# A two-helix minibinder against a universal stress protein

The starting design is a 63-residue minibinder whose two helices lie against a universal stress protein from Rhodospirillales. All structures and binding outcomes here are computed, not measured.

Target: MFKTIVVPTDGSVHSKKAIDLAADIADKYDARLIIVHVLMRHASESELEAVCKEIKMPESLAKKFEEMREAFVEMATASPEPGPLFISVPDEILIEVGNLILENARLRAESNGAKDITTQILDGAPAEKIIAIAEKENANLIVMGSRGLGNLAGLLMGSVSHKVSHLSSCTCVTVK

Starting binder: MSRRTKLRIFKEIKKQVKKDIREVRRYRDFMDDDEAERMLDNYSRLLRLARRFIAKLEREIRQ

In silico complex, binder last:
């Protein structure tokens, strides 16, 4: 019997599928649904591109994000040192995007029958924070997408869902 | 983008990179050592680049 369900989301297709499943289970078991988003502090250029494609942002936020992305590309192009360069996204932008992701997830969960919904932004290492909130809230189930925004092209389970599945004492479902 | 808009954005990036460096150092004991080193290396590179662009733009605006 499930009483409390944690569902992480990054706005990706797989996380939306995870929301749908978690909400359906929450409706059937009259469970509390906790939707969490871990701030995407260490996005690569490809992950930033994926955010722009997957997440419908208001025009003002999209402009801020694009200006920041352009500045990053300019710096990366000018870098004398080899190897990948991960962008540092300003907190204001991360929080605005996170709030948008969570609001869309809440509406999606409500449309799938969930009634007792809490949303929360988390900040830190994603797998660690997901496990910690599940423990803190005595969750019976964690429902995750198999891949996130950074793994849209891959066929393998994302590193976050892999870590959570291996390290959590809570039952985990990975949605493909 | 205007030079003033670029300057503001690079200053925002520099500010955030400094915060990110402090957070990695503060929470290093809870991180894999190799991961922490990669993040600090990345942020050090970004900080140097942001400072270079800020200095260049400030000179251009003064002229």
């Amino acid at each position: 019997m499930f009483k409390t369900i944690v569902v992480p989301t990054d706005g990706s297709v797989h996380s939306k599928k995870a929301i749908d499943l978690a909400a359906d289970i929450a409706d059937k078991y009259d469970a509390r649904l906790i939707i969490v988003h871990v701030l995407m502090r260490h996005a690569s250029e490809s992950e930033l591109e994926a955010v722009c494609k997957e997440i419908k942002m208001p025009e003002s936020l999209a402009k801020k994000f694009e200006e920041m992305r352009e500045a990053f590309v300019e710096m990366a192009t000018a870098s004398p040192e080899p190897g990948p360069l991960f962008i540092s996204v300003p907190d204001e932008i991360l929080i605005e995007v996170g709030n948008l992701i969570l609001e869309n997830a809440r509406l999606r969960a409500e449309s799938n029958g969930a009634k007792d919904i809490t949303t929360q932004i988390l900040d830190g290492a994603p797998a660690e924070k997901i496990i910690a909130i599940a423990e803190k809230e005595n969750a019976n189930l964690i429902v995750m997408g198999s891949r996130g925004l950074g793994n849209l092209a891959g066929l393998l389970m994302g590193s976050v869902s892999h870590k959570v599945s291996h390290l959590s004492s809570c039952t985990c479902v990975t949605v493909k | 983008m205007s030079r003033r808009t670029k300057l503001r954005i690079f200053k925002e990036i520099k500010k955030q990179v400094k915060k990110d460096i402090r957070e990695v150092r503060r929470y290093r004991d809870f991180m894999d050592d190799d991961e922490a080193e990669r993040m600090l290396d990345n942020y050090s590179r970004l900080l140097r680049l942001a400072r270079r662009f800020i200095a260049k733009l400030e000179r251009e605006i003064r002229q």

The binder's Phe10, Ile13, Leu49 and Phe53 gather around target Met75, on a helix. Its Gln16, Asp20, Asn42 and Arg45 hydrogen-bond along the target stretch from Ser79 to Asp91, which is mostly loop. Each design mutates the incumbent, the best binder so far, and replaces it only if predicted to be better.

## The binder's first helix

Q: Imagine a design that differs from the start only by Thr5→Lys/Glu23→His. How would its affinity compare?

A: Predicted affinity is higher, and this becomes the incumbent. Thr5 grazes target Glu67, whereas Lys5 forms a salt bridge with it, despite the like charge of target Lys63 nearby. Glu23 has no steady partner, but His23 packs against target Arg41, His42 and Gly124 and hydrogen-bonds to His42 and Asp123. Either mutation could be responsible.

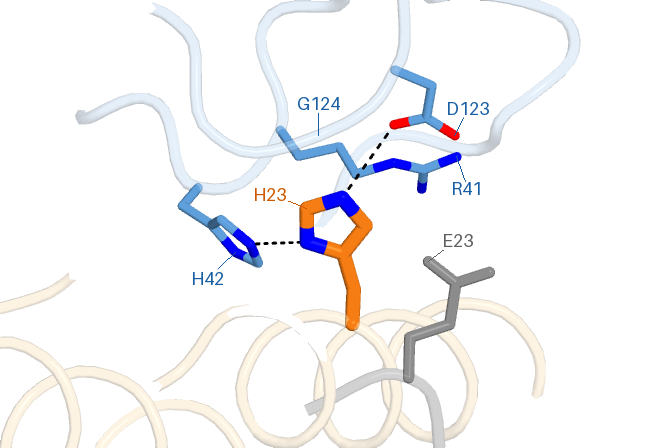
Glu23→His beside target Arg41, His42, Asp123 and Gly124, with the old side chain gray, the new one orange and target residues blue. These views use one predicted model apiece and draw its polar contacts as dashes; a bond that most other predictions lack is treated as absent in the text.

Q: Does Glu12→Met/Asp20→Ile improve complementarity?

A: No, predicted binding worsens. Glu12 rests on target Pro90, while Met12 only brushes target Met68. Ile20 touches target Ser88, but a hydrocarbon cannot reproduce Asp20's hydrogen bond to it or salt bridge with target Arg41.

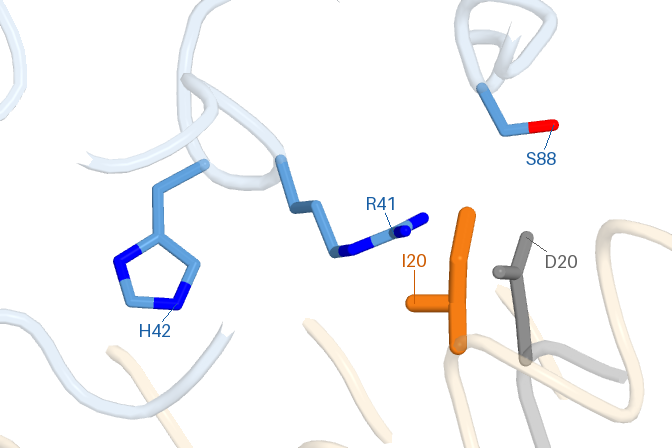
Asp20→Ile beside target Arg41, His42 and Ser88.

## Both helices along the target's surface

Q: True or false: Tyr43→Arg/Leu49→Asn would favor binding.

A: False; the model disfavors it. On the second helix, Tyr43 packs against and hydrogen-bonds to target His42, while Arg43 bonds to target Arg41's backbone instead. Asn49 gains a hydrogen bond to target Ser79 but puts an amide against greasy Met75, which probably suits leucine better.

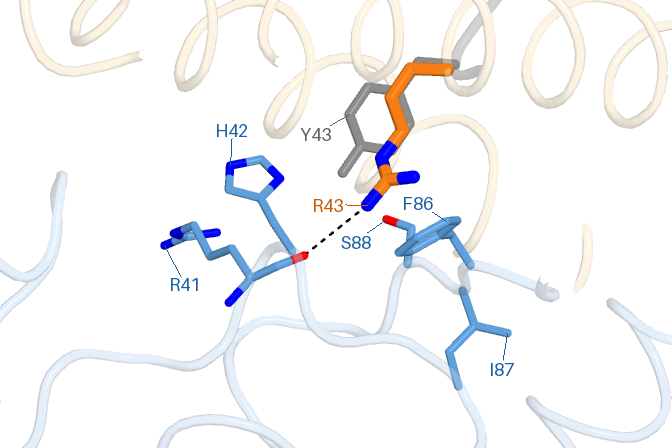
Tyr43→Arg beside target Arg41, His42 and Phe86.

Q: In what direction, if any, would Ile9→Asp/Lys19→Arg/Asn42→Met move binding?

A: Downward, by prediction. Asp9 loses Ile9's light touch on the target helix, and Arg19 simply preserves the salt bridge with target Asp91. Met42 still packs against target Phe86 but lacks Asn42's hydrogen bond to its backbone, a plausible cost.

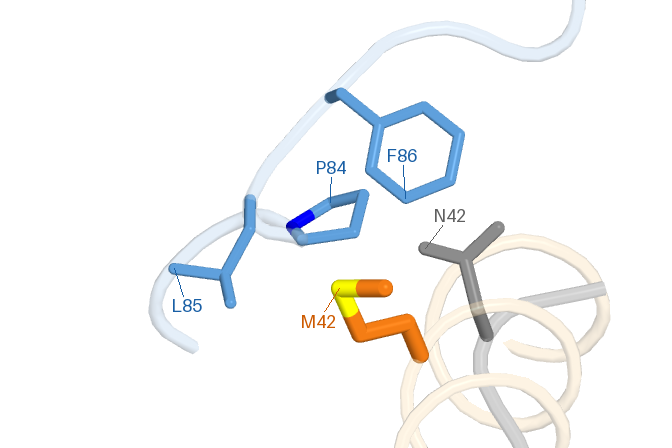
Asn42→Met beside target Pro84, Leu85 and Phe86.

Q: How would affinity compare after Ile13→Phe/Phe53→Met?

A: Predicted affinity is roughly unchanged, so the incumbent stays. The larger Phe13 keeps target Met75 and also reaches Ser88. Met53 keeps target Glu74 but gives up Met75 and Ala78. Gain and loss may cancel.

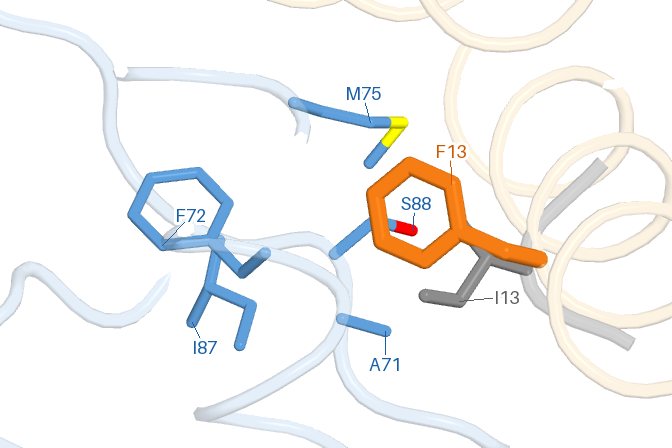
Ile13→Phe beside target Phe72, Met75 and Ser88.

## The target stretch from Ser79 to Asp91

Q: Does Glu12→Asp/Gln16→Arg improve the fit?

A: No, modelled binding is far worse. The shorter Asp12 no longer reaches target Pro90. Arg16 bonds to target Ser88's backbone but abandons Gln16's hydrogen bonds to target Asp91, and binder Asp20 loses its salt bridge. A long cation seems ill-suited here.

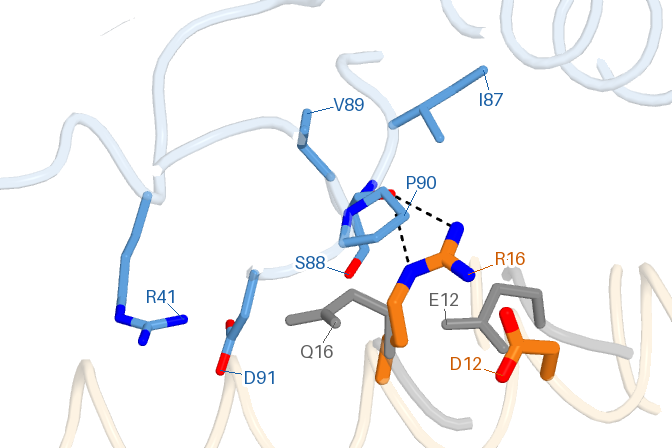
Gln16→Arg/Glu12→Asp beside target Arg41, Ser88, Pro90 and Asp91.

Q: True or false: Asp20→Pro/Val24→Ala/Asn42→Arg would favor binding.

A: False; the prediction is far worse, with no reliable placement of the binder and so no new contacts to interpret. Val24 only skims target His42, but Asp20 and Asn42 hydrogen-bond to target Ser88 and Phe86, respectively. Proline may also distort the first helix.

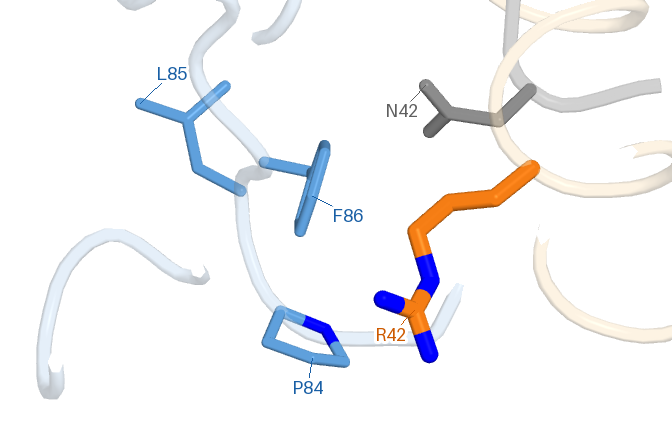
Asn42→Arg beside target Pro84, Leu85 and Phe86.

Q: Which way, if any, would Asn42→Tyr/Arg45→Tyr move binding?

A: Downward in the model. Tyr42 retains the hydrogen bond to target Phe86's backbone and adds packing on Leu85. Tyr45 bonds to target Ser79 but forfeits Arg45's salt bridge with Glu81 and hydrogen bonds to that loop's backbone. Arginine's multiple donors probably suit the loop better.

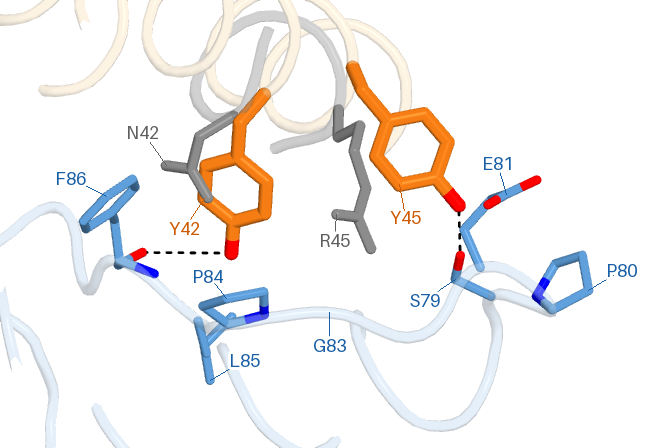
Arg45→Tyr/Asn42→Tyr beside target Ser79, Glu81, Gly83, Pro84 and Phe86.

Q: Imagine the incumbent with Gln16→Ser/Tyr27→His. How would affinity compare?

A: It is predicted to be comparable, and the incumbent stays. Ser16 replaces the hydrogen bonds to target Asp91 with bonds to Ser88 and Val89's backbone. His27, late in the first helix, keeps Tyr27's packing on target Gly124 and Ala125, trading Lys129 for a hydrogen bond to Glu128. These polar exchanges appear to balance.

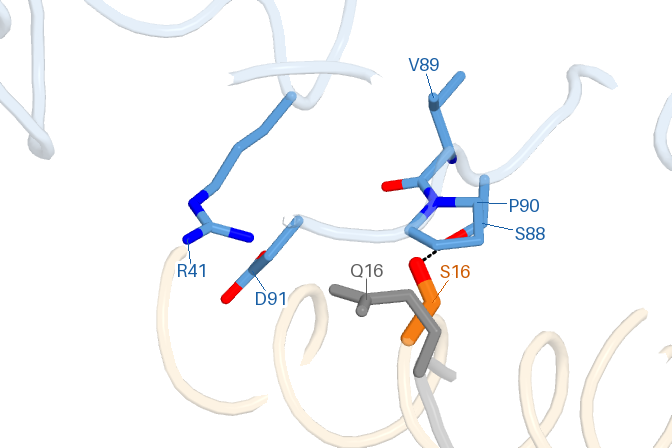
Gln16→Ser beside target Ser88, Val89, Pro90 and Asp91.

## The target's Met75 helix and the binder's connecting loop

Q: Does Phe10→Gly/Phe30→Leu/Phe53→Met improve complementarity?

A: No, computed binding worsens. Gly10 has no side chain to replace Phe10's packing on target Ala71 and Met75, and Met53 retains only Met75. In the binder's loop, Leu30 preserves contact with target Ala125 and Glu128. Since Met53 also appears in a neutral design, glycine is the likelier problem.

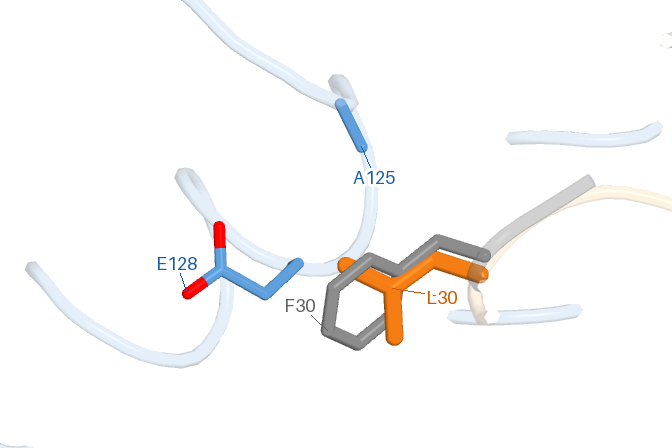
Phe30→Leu beside target Ala125 and Glu128.

Q: True or false: Lys5→Arg/Glu12→Pro would favor binding.

A: False; predicted binding weakens. Arg5 preserves the salt bridge with target Glu67. Pro12 loses target Pro90 and may bend the first helix, which could explain why binder Ile13 leaves target Met75.

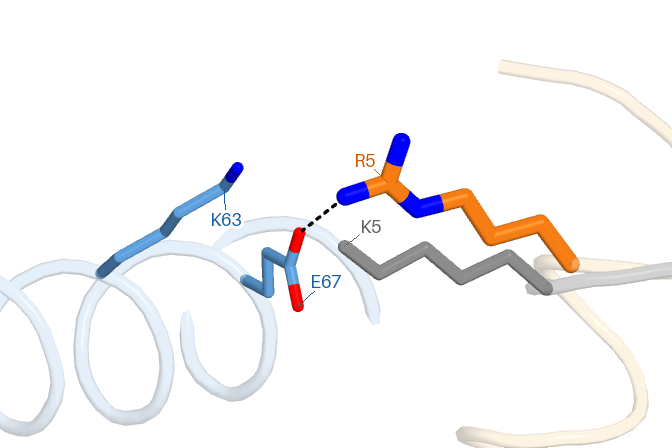
Lys5→Arg beside target Lys63 and Glu67.

Q: In what direction, if any, would Phe10→Ile/Val17→Thr/Phe53→Tyr move binding?

A: Upward, by prediction, making this the incumbent. Ile10 still covers target Ala71 and Met75, while Thr17, like valine, only grazes target Ser88. Tyr53 keeps the ring's packing and adds a hydrogen bond to target Glu74. That bond may help, though no mutation is isolated, and binder Arg45 loses its salt bridge with target Glu81.

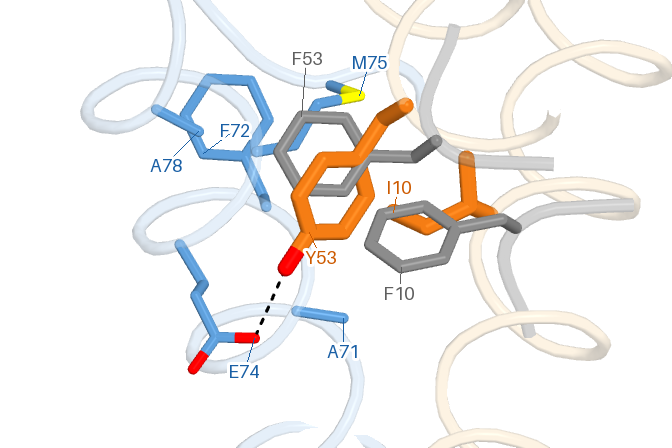
Phe53→Tyr/Phe10→Ile beside target Ala71, Glu74, Met75 and Ala78.

Q: How would affinity compare after Phe30→His/Leu49→Val?

A: Predicted affinity is higher, and both mutations carry forward. His30 packs on target Ala125 and Glu128 as phenylalanine does. Val49 keeps leucine's contacts with target Met75, Ser79 and Glu81 and adds Leu85. Such similar contacts do little to explain the gain.

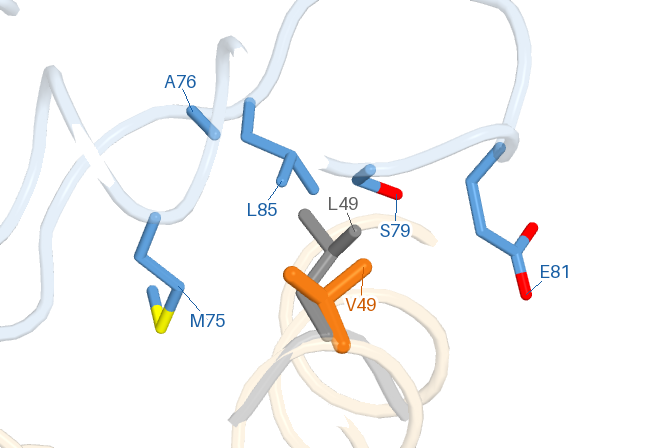
Leu49→Val beside target Met75, Ser79, Glu81 and Leu85.

Q: Does Arg48→Glu/Val49→Ala/Tyr53→Lys improve the fit?

A: No, modelled binding worsens. Reversing the charge at 48 removes the salt bridge with target Glu81. Ala49 touches target Met75 and Pro84 but loses valine's other partners. Lys53 pairs with target Glu74 yet leaves Ala78. Thinner packing along the second helix probably contributes.

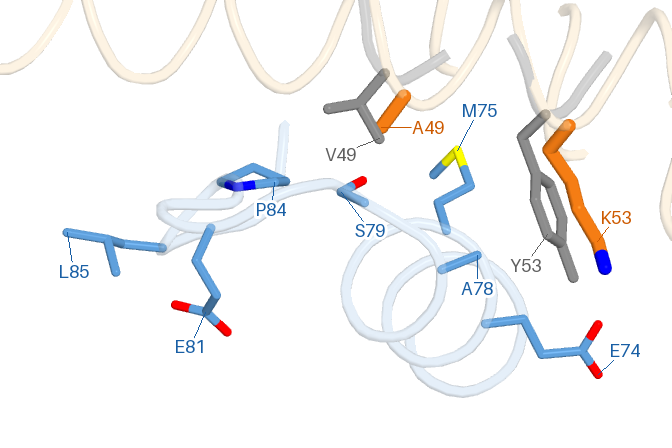
Val49→Ala/Tyr53→Lys beside target Glu74, Met75, Ala78 and Leu85.

## Around target His42 and Ser88

Q: True or false: Thr17→Asn/Asn42→Leu/Tyr43→Glu would favor binding.

A: False; the prediction is far worse, and the binder sits differently. Asn17 lacks the backbone hydrogen bond that Thr17 now makes to target Ser88, and Glu43 loses target His42. Leu42 lies against target Arg69 and Glu70 instead of Leu85 and Phe86. The former contacts may together hold the binder's orientation.

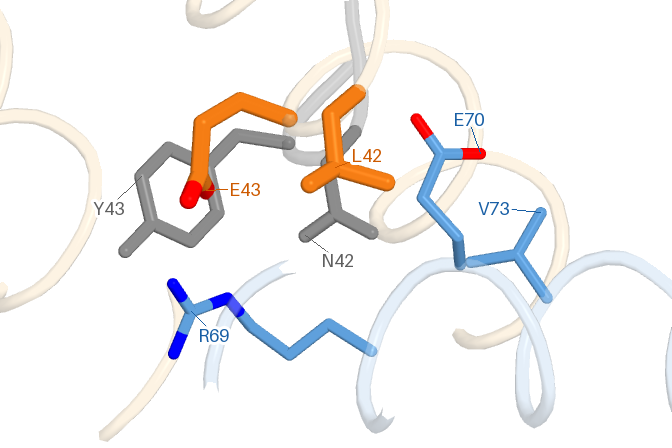
Asn42→Leu/Tyr43→Glu beside target Arg69, Glu70 and Val73, with the incumbent overlaid on this design's pose.

Q: Which way, if any, would Gln16→Lys/Tyr27→Asp move binding?

A: Sharply downward, by prediction. Lys16 loses the hydrogen bonds to target Asp91 and brings positive charge near target Arg41, so repulsion may contribute. Asp27 loses all of tyrosine's contacts, from target Asp123 to Lys129, and binder His23 loses its hydrogen bonds too.

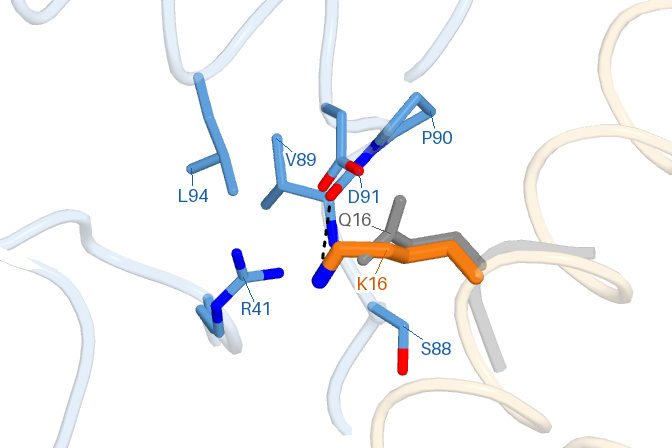
Gln16→Lys beside target Arg41, Ser88, Val89 and Asp91.

## What the target asks of a binder

The best design carries Thr5→Lys/Phe10→Ile/Val17→Thr/Glu23→His/Phe30→His/Leu49→Val/Phe53→Tyr. It is predicted to bind far better than the start, with a confidently modelled interface.

Final binder: MSRRKKLRIIKEIKKQTKKDIRHVRRYRDHMDDDEAERMLDNYSRLLRVARRYIAKLEREIRQ

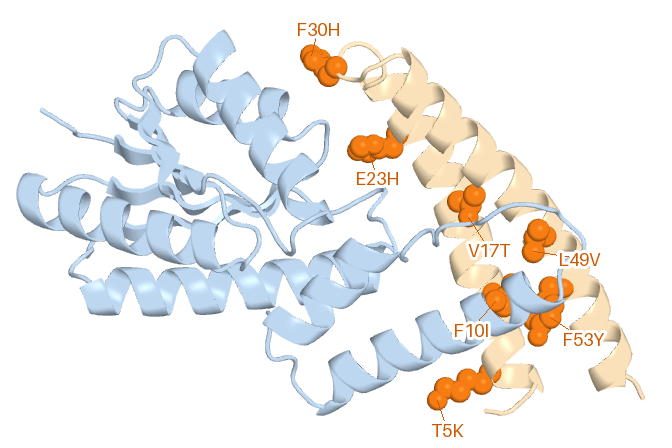
The final complex, with the target pale blue, the binder pale orange and side chains that differ from the start as orange spheres.

Because mutations come in groups, individual preferences are inferences. Around target Met75, the predictions favor hydrophobic packing from binder Ile10, Val49 and the ring of Tyr53. They favor positive charges at binder positions 5, 19 and 48, opposite target Glu67, Asp91 and Glu81.

Along the target's loops, they favor a neutral polar residue at binder position 16, Asp20 for target Arg41 and Ser88, and Asn42 and Arg45 for exposed backbone. The rings of binder His23, Tyr27 and Tyr43 cover the area around target His42 and Gly124.

The predictions argue against positive charge at 16, acids at 27, 43 or 48, proline within the first helix, and shrinking 10 or 49 to glycine or alanine.